# Mutating a minibinder against a BON domain-containing protein

The target is a BON domain-containing protein from Stella.

Target sequence: MRARDVMTTTVHTVAPETSIAGIARLLVDRRIGAAPVVDAGGQLVGIVSESDLMRRPEIGTERERSWLMRFVSDPEALAAEYVKNEGPTAAAVMTRKVVTVGKDAPLDQVAGLMEDNRIKRVVVVDEGRVCGIVSRANFVQAIATHGTPAKVEPDPGEAGDSLLREHLLDRIRQQPWSQSPTFNVLVSGGVAHLWGAVRNDAERKAMVVAAQTMPGIRSVEDHLAVIHWNFGV

Starting binder: EKIRIFKKDGDLYIKAGDEEVNLAGNLSQIDKFFREFGFLKDVPDLDIEDPEDLVFVISTNPKLKEAVEKVSRTGEPVEFELD

Modelled complex:
């Protein structure tokens, strides 16, 4: 099982020129913990996490999402003060040495990189371009879907499942109703496992129908949750 | 333990005993809360560090999932007991 088989492929990136306020708003609005920094040529040049924003001395002791929520809730006062005391862009605060893997990297290699580097996620690249992110949630989804992760010898059905997954993800992403930043699809034995949050029952049904009607999908396991929380989910 | 899911100011909250956390808020506080009240017992190696971690834990706990979905759909508070 490889990074491409389990990774979250909806990746929200920022440019090196993106302001600190813009990064903070993206993280809150999309409910994500980090954003890769991608230059004009499409190359990965860094990553900005909530931790990168919190480790700045100018923020004092605020280290967590409560700081970000205050930033979003009263942005004019806090944003003006923050810009004066911080670098203005992603380039100023980003972690430049990004741990990456290729999309064909075995999951046990990805797990080892996360442990060895004490990182919570690994950016997946293809020819220097971001194509996904693997987090611990993706490993747990894989275990819940397949029952035996990573160290199982590949069988011929895994190649077909991987292709079905890519086609299904493409099909869902093309849909205007597909807005969830947390959705993921895993395919095992021609069965599509749907993971993530959706805003309402109509979106849930649409995701299930999109999977059920996909040629080569034999059945659908709906693990989706209807969660109506703040903007961005 | 008696668990309550409810909406306050447009956000989903979870309460157990004297503790409550905003599910749209501090992920470190959510992780501590979920670990304390046993929501992570089946996935002890998972830390809630991103929103997708929280979504996974919700979606794989049947009582929690049902309560969150019901409050999401209706806005009405839901209480349940965790086994």
């Amino acid at each position: 099982m490889r990074a491409r088989d389990v990774m979250t492929t909806t990746v929200h990136t920022v440019a090196p020129e993106t302001s600190i306020a813009g990064i903070a708003r993206l993280l809150v609005d999309r409910r994500i913990g980090a954003a890769p920094v991608v230059d004009a040529g499409g190359q990965l040049v860094g990553i900005v996490s909530e931790s990168d924003l919190m480790r700045r001395p100018e923020i004092g002791t605020e280290r967590e999402r409560s700081w970000l929520m205050r930033f979003v809730s009263d942005p004019e006062a806090l944003a003006a003060e923050y810009v004066k005391n911080e670098g203005p862009t992603a380039a100023a605060v980003m972690t430049r040495k990004v741990v990456t893997v290729g999309k064909d990297a075995p999951l046990d290699q990805v797990a080892g990189l996360m442990e060895d580097n004490r990182i919570k996620r690994v950016v997946v690249v293809d020819e220097g371009r971001v194509c996904g992110i693997v987090s611990r949630a993706n490993f747990v989804q894989a275990i819940a879907t397949h029952g035996t992760p990573a160290k199982v010898e590949p069988d011929p059905g895994e190649a077909g499942d991987s292709l079905l997954r890519e086609h299904l993800l493409d099909r869902i992403r093309q849909q205007p109703w597909s807005q969830s930043p947390t959705f993921n699809v895993l395919v095992s034995g021609g069965v599509a496992h749907l993971w993530g949050a959706v805003r309402n029952d109509a979106e849930r049904k649409a995701m299930v129908v999109a999977a059920q009607t996909m040629p080569g999908i034999r059945s659908v396991e709906d693990h989706l949750a209807v969660i109506h929380w703040n903007f961005g989910v | 333990e008696k668990i309550r899911i409810f909406k306050k100011d447009g956000d989903l909250y979870i309460k157990a005993g004297d503790e409550e956390v905003n599910l749209a808020g501090n992920l470190s506080q959510i992780d501590k809360f979920f670990r304390e009240f046993g929501f992570l017992k089946d996935v002890p190696d998972l830390d809630i560090e991103d929103p997708e971690d929280l979504v996974f834990v919700i979606s794989t706990n049947p009582k929690l999932k049902e309560a969150v979905e019901k409050v999401s759909r209706t806005g009405e508070p839901v209480e349940f007991e965790l086994d």

All structures and outcomes here are computed predictions, untested by experiment.

## Val55 to Asn, Lys65 to Tyr

Each round mutates the parent, the best binder so far. Its Val55, in helix 2, rests on the target's Thr182, Gly196 and Ala197, while Lys65, in helix 3, touches target Ala225 and hydrogen-bonds to the Leu224 backbone. What happens with Asn and Tyr in their places?

The variant scores far below the parent, and no reliable bound structure emerges. Asn may be too polar for valine's snug site, or Tyr may miss lysine's hydrogen bond; this round cannot tell.

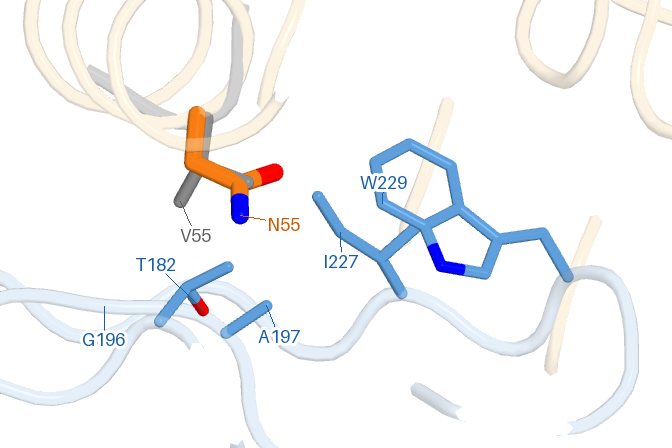
Val55 to Asn, overlaid on the parent's pose near target Thr182, Gly196 and Ala197, with the old side chain gray, the new one orange and target residues blue. Here and below, any dashes link polar atoms that lie close in one sampled model; the text counts only contacts that most of the models share.

## Glu69 to Asp

Glu69, in helix 3, forms a salt bridge with target Arg204, lies against Val226 and hydrogen-bonds to its backbone. Can a shorter acid do the job?

The mutation is predicted to be deleterious, and the binder's placement becomes uncertain. Asp keeps the charge but probably lacks the reach for these contacts.

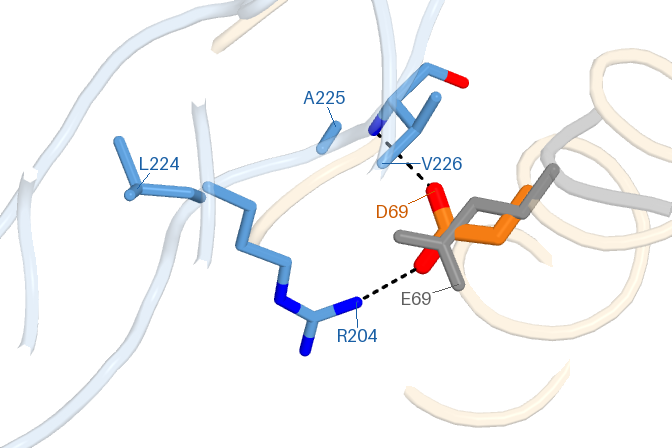
Glu69 to Asp, beside target Arg204 and Val226.

## Phe56 to Arg, Arg73 to Tyr

Phe56, in helix 2, covers target Val140, Gln141 and Trp195. Arg73, in helix 3, pairs with target Asp201 but sits near the like-charged Arg204. How do Arg and Tyr fare here?

Predicted binding is greatly reduced, with no dependable pose. A long, charged side chain on a largely nonpolar patch is a plausible cause, though Tyr73 may contribute.

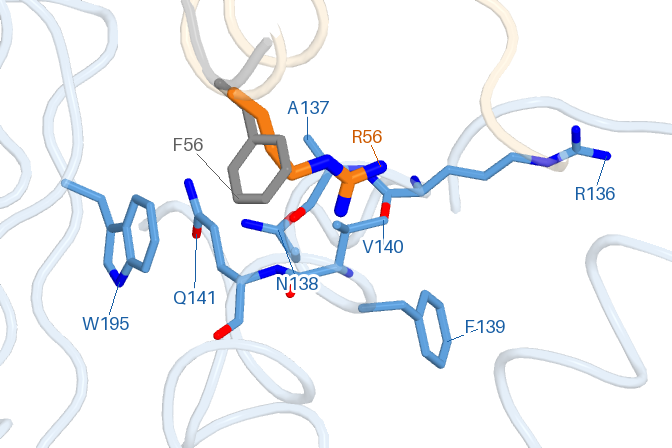
Phe56 to Arg, overlaid on the parent's pose near target Val140, Gln141 and Trp195.

## Arg73 to Leu

Does the binder need the salt bridge from Arg73 to target Asp201?

Apparently not: leucine is predicted to be neutral, and the parent stays. Leu73 leans on target Val226. That packing, and relief from repulsion by target Arg204, may offset the lost bridge.

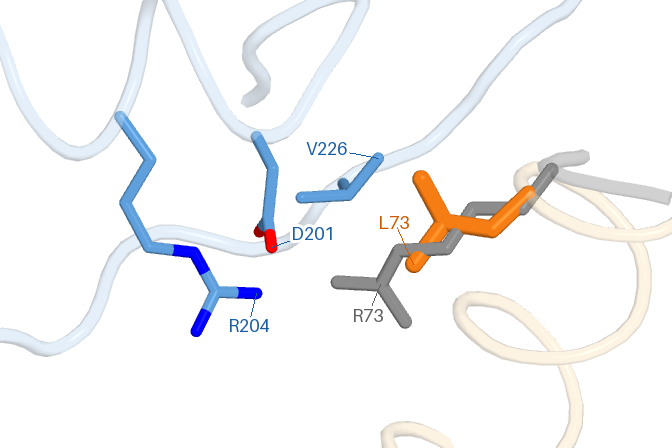
Arg73 to Leu, with target Asp201, Arg204 and Val226.

## Pro51 to Leu

Pro51, at the start of helix 2, touches target Arg31 and Ile32. What does leucine do here?

It scores above the parent and is carried forward. Leu51 nestles among target Arg31, Thr182, Trp229 and Phe231, and its backbone hydrogen-bonds to that of Arg31. Leucine offers more nonpolar reach and a backbone NH that proline lacks, and both probably help. The gain comes even though the binder's Glu69 loses its salt bridge in this model.

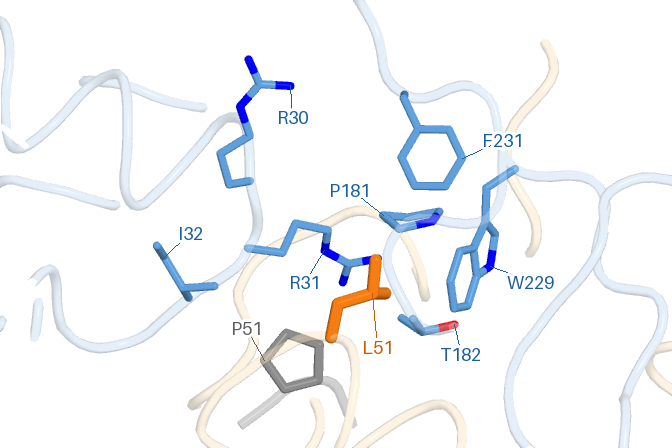
Pro51 to Leu, among target Arg31, Ile32, Thr182, Trp229 and Phe231.

## Asp45 to Glu

The binder's Asp45, in a loop, has a backbone-mediated hydrogen bond with target Arg136. Does a longer acid make a difference?

Predicted binding is essentially unchanged, so Asp stays. Glu45 keeps the bond and adds some packing on Arg136, which seems to count for little.

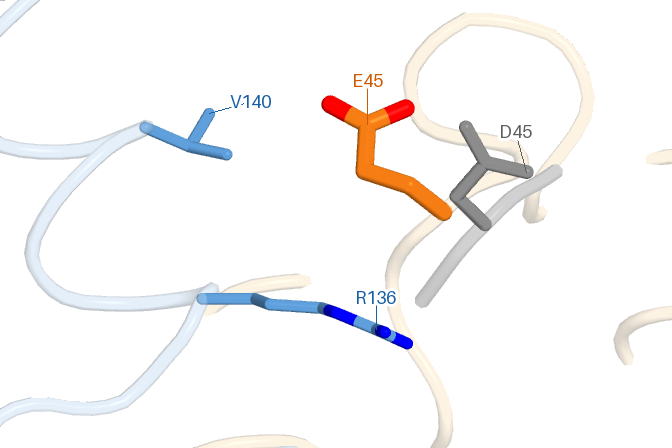
Asp45 to Glu, near target Arg136 and Val140.

## Gly10 to Gln, Val68 to Met

Gly10, in a loop, only grazes target Asn230, while Val68, in helix 3, sits against target Ile227. What comes of enlarging both?

The pair is predicted to be strongly deleterious, and the model finds no convincing complex. Met may crowd Ile227, or the loop may need glycine's flexibility; neither mutation is tested alone.

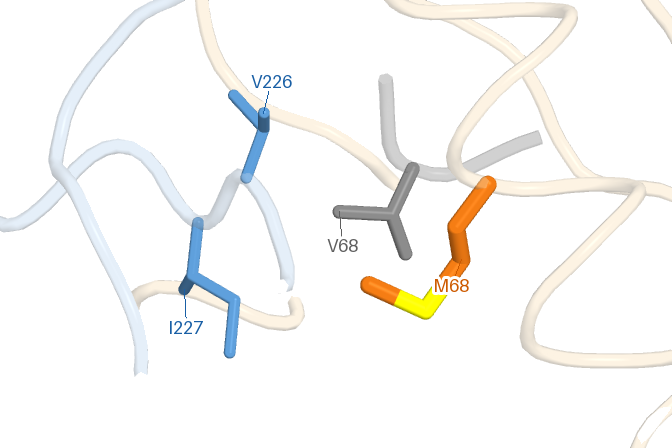
Val68 to Met, beside target Val226 and Ile227.

## Ala24 to Leu, Leu51 to Phe, Arg73 to His

The binder's loop residue Ala24 brushes target Arg31, Leu51 occupies the site by target Trp229, and Arg73 pairs with target Asp201. How does this triple mutation compare?

It scores below the parent. Yet Leu24 reaches Trp229, Phe51 keeps leucine's partners, and His73 hydrogen-bonds to target His228. The contacts do not explain the decline, and they show that new contacts need not mean a better design.

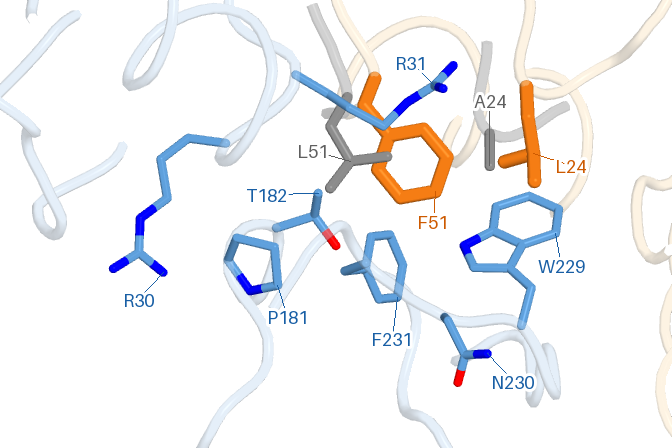
Leu51 to Phe and Ala24 to Leu, around target Arg31, Thr182, Trp229 and Phe231.

## Val43 to Trp, Glu49 to Leu, Arg73 to Asn

In the loop before helix 2, Val43 hardly reaches target Val140, while Glu49 forms salt bridges with target Lys120 and Arg121. Arg73 still pairs with target Asp201. What follows when all three change?

Predicted binding is improved, and this variant becomes the parent. Trp43 settles on Val140. Leu49 lies along Lys120 and Arg121 and keeps a backbone hydrogen bond with target Gly33, while Asn73 makes little contact. Added nonpolar packing may outweigh the lost salt bridges, but no single mutation can be credited.

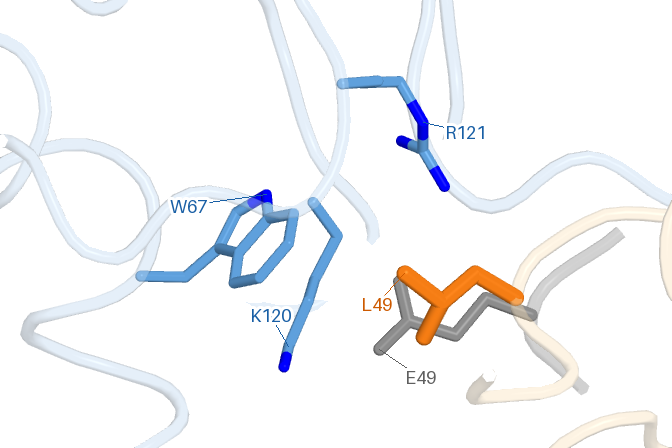
Glu49 to Leu, beside target Lys120 and Arg121.

## Leu23 to Asp, Asp50 to Ala, Leu51 to Glu

The binder's Leu23 and Leu51 both hydrogen-bond to target Arg31 through backbone atoms. Asp50 touches target Ile32, bonds to the Gly33 backbone and pairs with Arg121. What is the effect of rearranging the charges here?

The variant falls far below the parent. Glu51 gains a salt bridge with Arg31, but both backbone bonds disappear, Ala50 makes only faint contact, and Asp23 lies against target Trp229. Losing these polar anchors while placing acids by an aromatic ring is probably costly.

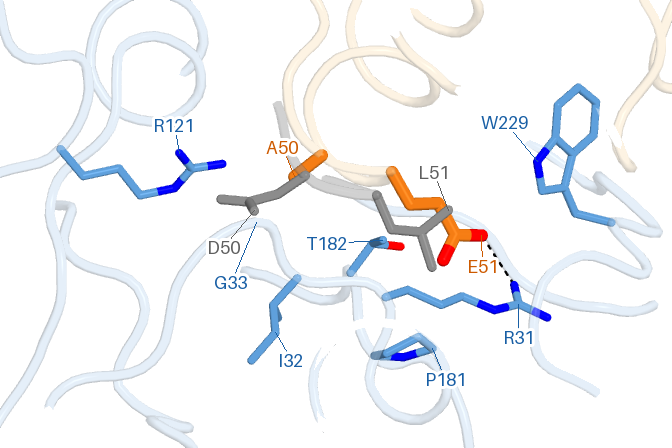
Leu51 to Glu and Asp50 to Ala, near target Arg31, Gly33, Arg121 and Trp229.

## Leu49 to Ala, Phe56 to Val

The binder's Leu49 lies along target Lys120 and Arg121, and Phe56 covers target Val140, Gln141 and Trp195. What happens when both shrink?

The change is predicted to be strongly beneficial, and both mutations are kept. Ala49 retains only the backbone bond with target Gly33, while Val56 meets Ala137, Val140 and Gln141. Elsewhere, the binder's Trp43, Glu52 and Ser59 gain packing on target Ile143, Ala137 and Trp195, respectively. A smaller residue at 56 may let helix 2 seat more closely, though the two mutations are not separated here.

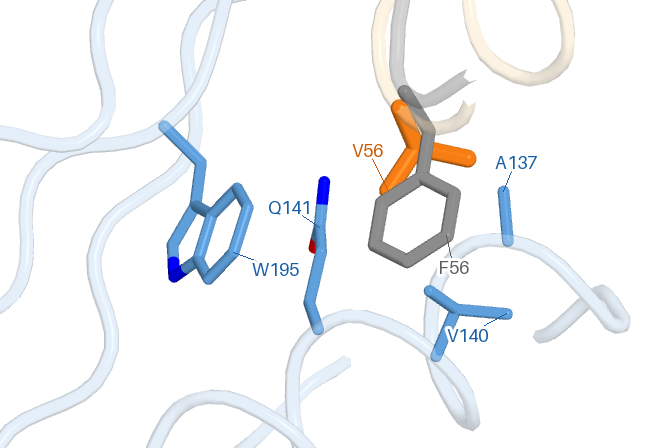
Phe56 to Val, among target Ala137, Val140, Gln141 and Trp195.

## Ala49 to Glu

Ala49 holds target Gly33 through its backbone alone. Does restoring the original glutamate matter?

The variant scores level with the parent, and Ala stays. Glu49 regains a salt bridge with target Lys120 but loses the Gly33 bond, perhaps an even trade. The binder's Lys7 and Gly10 also let go of target Phe231 at no evident cost.

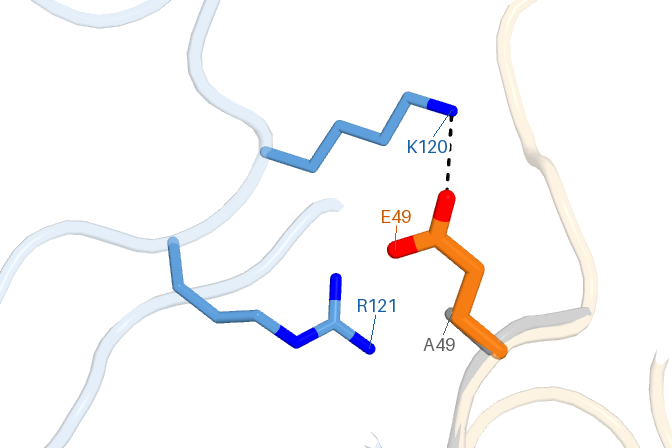
Ala49 to Glu, facing target Lys120 and Arg121.

## Lys65 to His, Ser72 to Thr

In helix 3, Lys65 hydrogen-bonds to the backbone of target Leu224, and Ser72 to those of Val226 and His228. How do His and Thr compare?

Together they are predicted to be neutral, and the parent is retained. His65 keeps the Leu224 bond. Thr72 keeps the Val226 bond and packs against His228 instead of bonding to it. Both can still donate hydrogen bonds, which likely explains the tolerance.

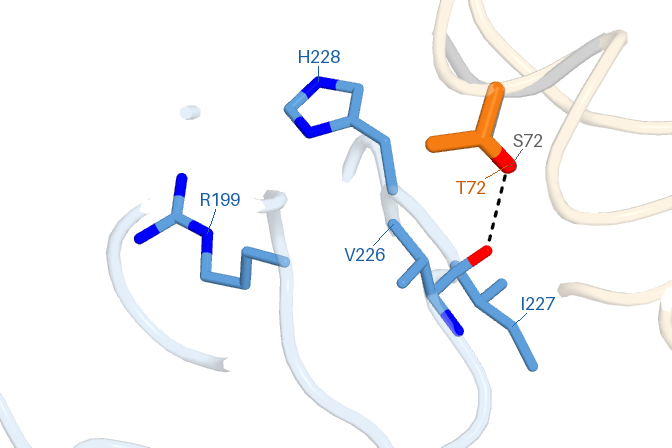
Ser72 to Thr, along target Val226, Ile227 and His228.

## Val56 to Trp

The binder's Val56 sits against target Ala137, Val140 and Gln141. What does a large aromatic ring do here?

Predicted binding is sharply reduced. Trp56 still touches Val140 and Gln141 but not Ala137, and the binder's Trp43 loses target Ile143. This single mutation suggests that bulk at 56 keeps the surfaces from fitting closely.

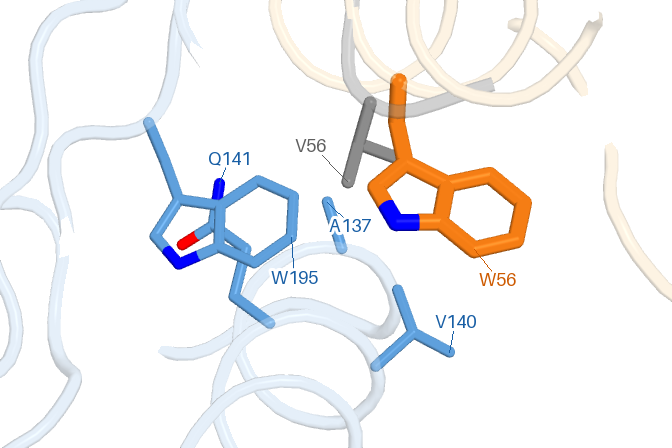
Val56 to Trp, near target Ala137, Val140, Gln141 and Trp195.

## Val56 to Leu, Lys65 to Tyr

With Val56 on the target's Ala137 patch and Lys65 bonded to the target's Leu224 backbone, what do Leu and Tyr bring?

They score well below the parent, a large drop. Leu56 touches target Ala137, Val140 and Trp195 but not Gln141, while Tyr65 rests on Ala225 without the hydrogen bond. Either the extra length at 56 or the missing bond could be responsible.

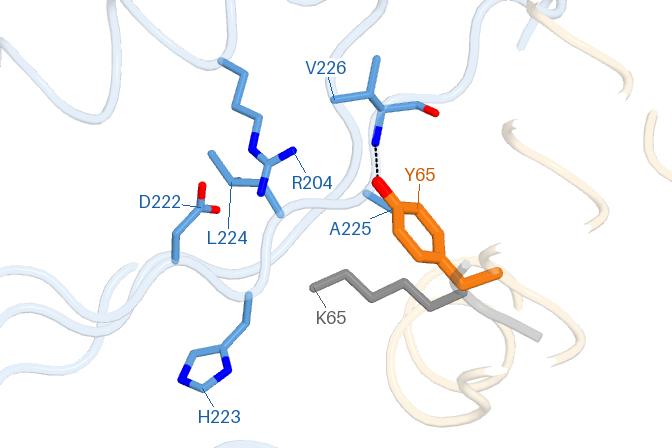
Lys65 to Tyr, beside target Leu224 and Ala225.

## Lys7 to Gln, Val56 to Phe, Lys65 to Ser

Lys7, in the binder's first strand, leans on target Phe231. Val56 touches target Ala137, Val140 and Gln141, and Lys65 bonds to target Leu224. How does the binder respond to changing all three?

The combination is predicted to be severely deleterious. Gln7 has no lasting contact, and Ser65 only skims target Ala225. Phe56 trades Ala137 for Trp195, and the binder's Glu52 loses target Ala137 and Asn138. This again fits a size limit at 56, though the lost bond at 65 may share the blame.

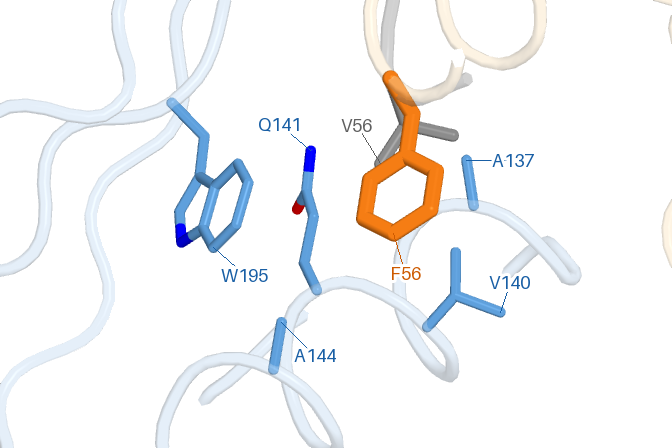
Val56 to Phe, among target Ala137, Val140, Gln141 and Trp195.

## What this target wants from a binder

The best design carries Val43 to Trp, Glu49 to Ala, Pro51 to Leu, Phe56 to Val and Arg73 to Asn. It scores far above the starting binder, with a confidently predicted interface.

Final binder: EKIRIFKKDGDLYIKAGDEEVNLAGNLSQIDKFFREFGFLKDWPDLDIADLEDLVVVISTNPKLKEAVEKVSNTGEPVEFELD

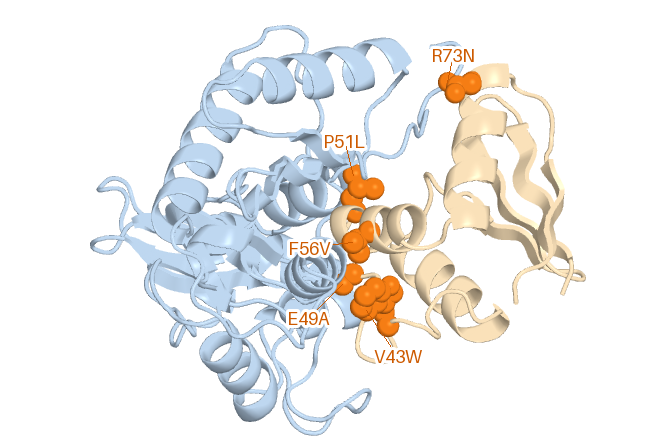
The final complex, with the target pale blue, the binder pale orange and side chains that differ from the start as orange spheres.

The predictions favor a closely fitting, mostly nonpolar face on the binder's helix 2. Leucine suits position 51, between target Arg31, Thr182 and Trp229, and a compact valine suits 56, against target Ala137, Val140 and Gln141. The binder's Val55 and Val68 supply further packing and appear best left alone, although each was changed only alongside another mutation.

Around this core, the predictions favor hydrogen bonds to the target's backbone. In the binder, that means a donor such as Lys or His at 65, the full length of Glu at 69, Ser or Thr at 72, and probably Asp at 50, which also pairs with target Arg121. The binder's Trp43 adds packing on target Val140 and Ile143, though its own contribution is not isolated. Binder positions 45, 49 and 73 are more forgiving, and salt bridges at the last two seem dispensable.

The predictions most clearly disfavor Trp at 56 and Asp at 69. On the weaker evidence of combined mutations, they also disfavor other residues larger than valine at 56, Asn at 55, an acid at 51, and Tyr or Ser at 65.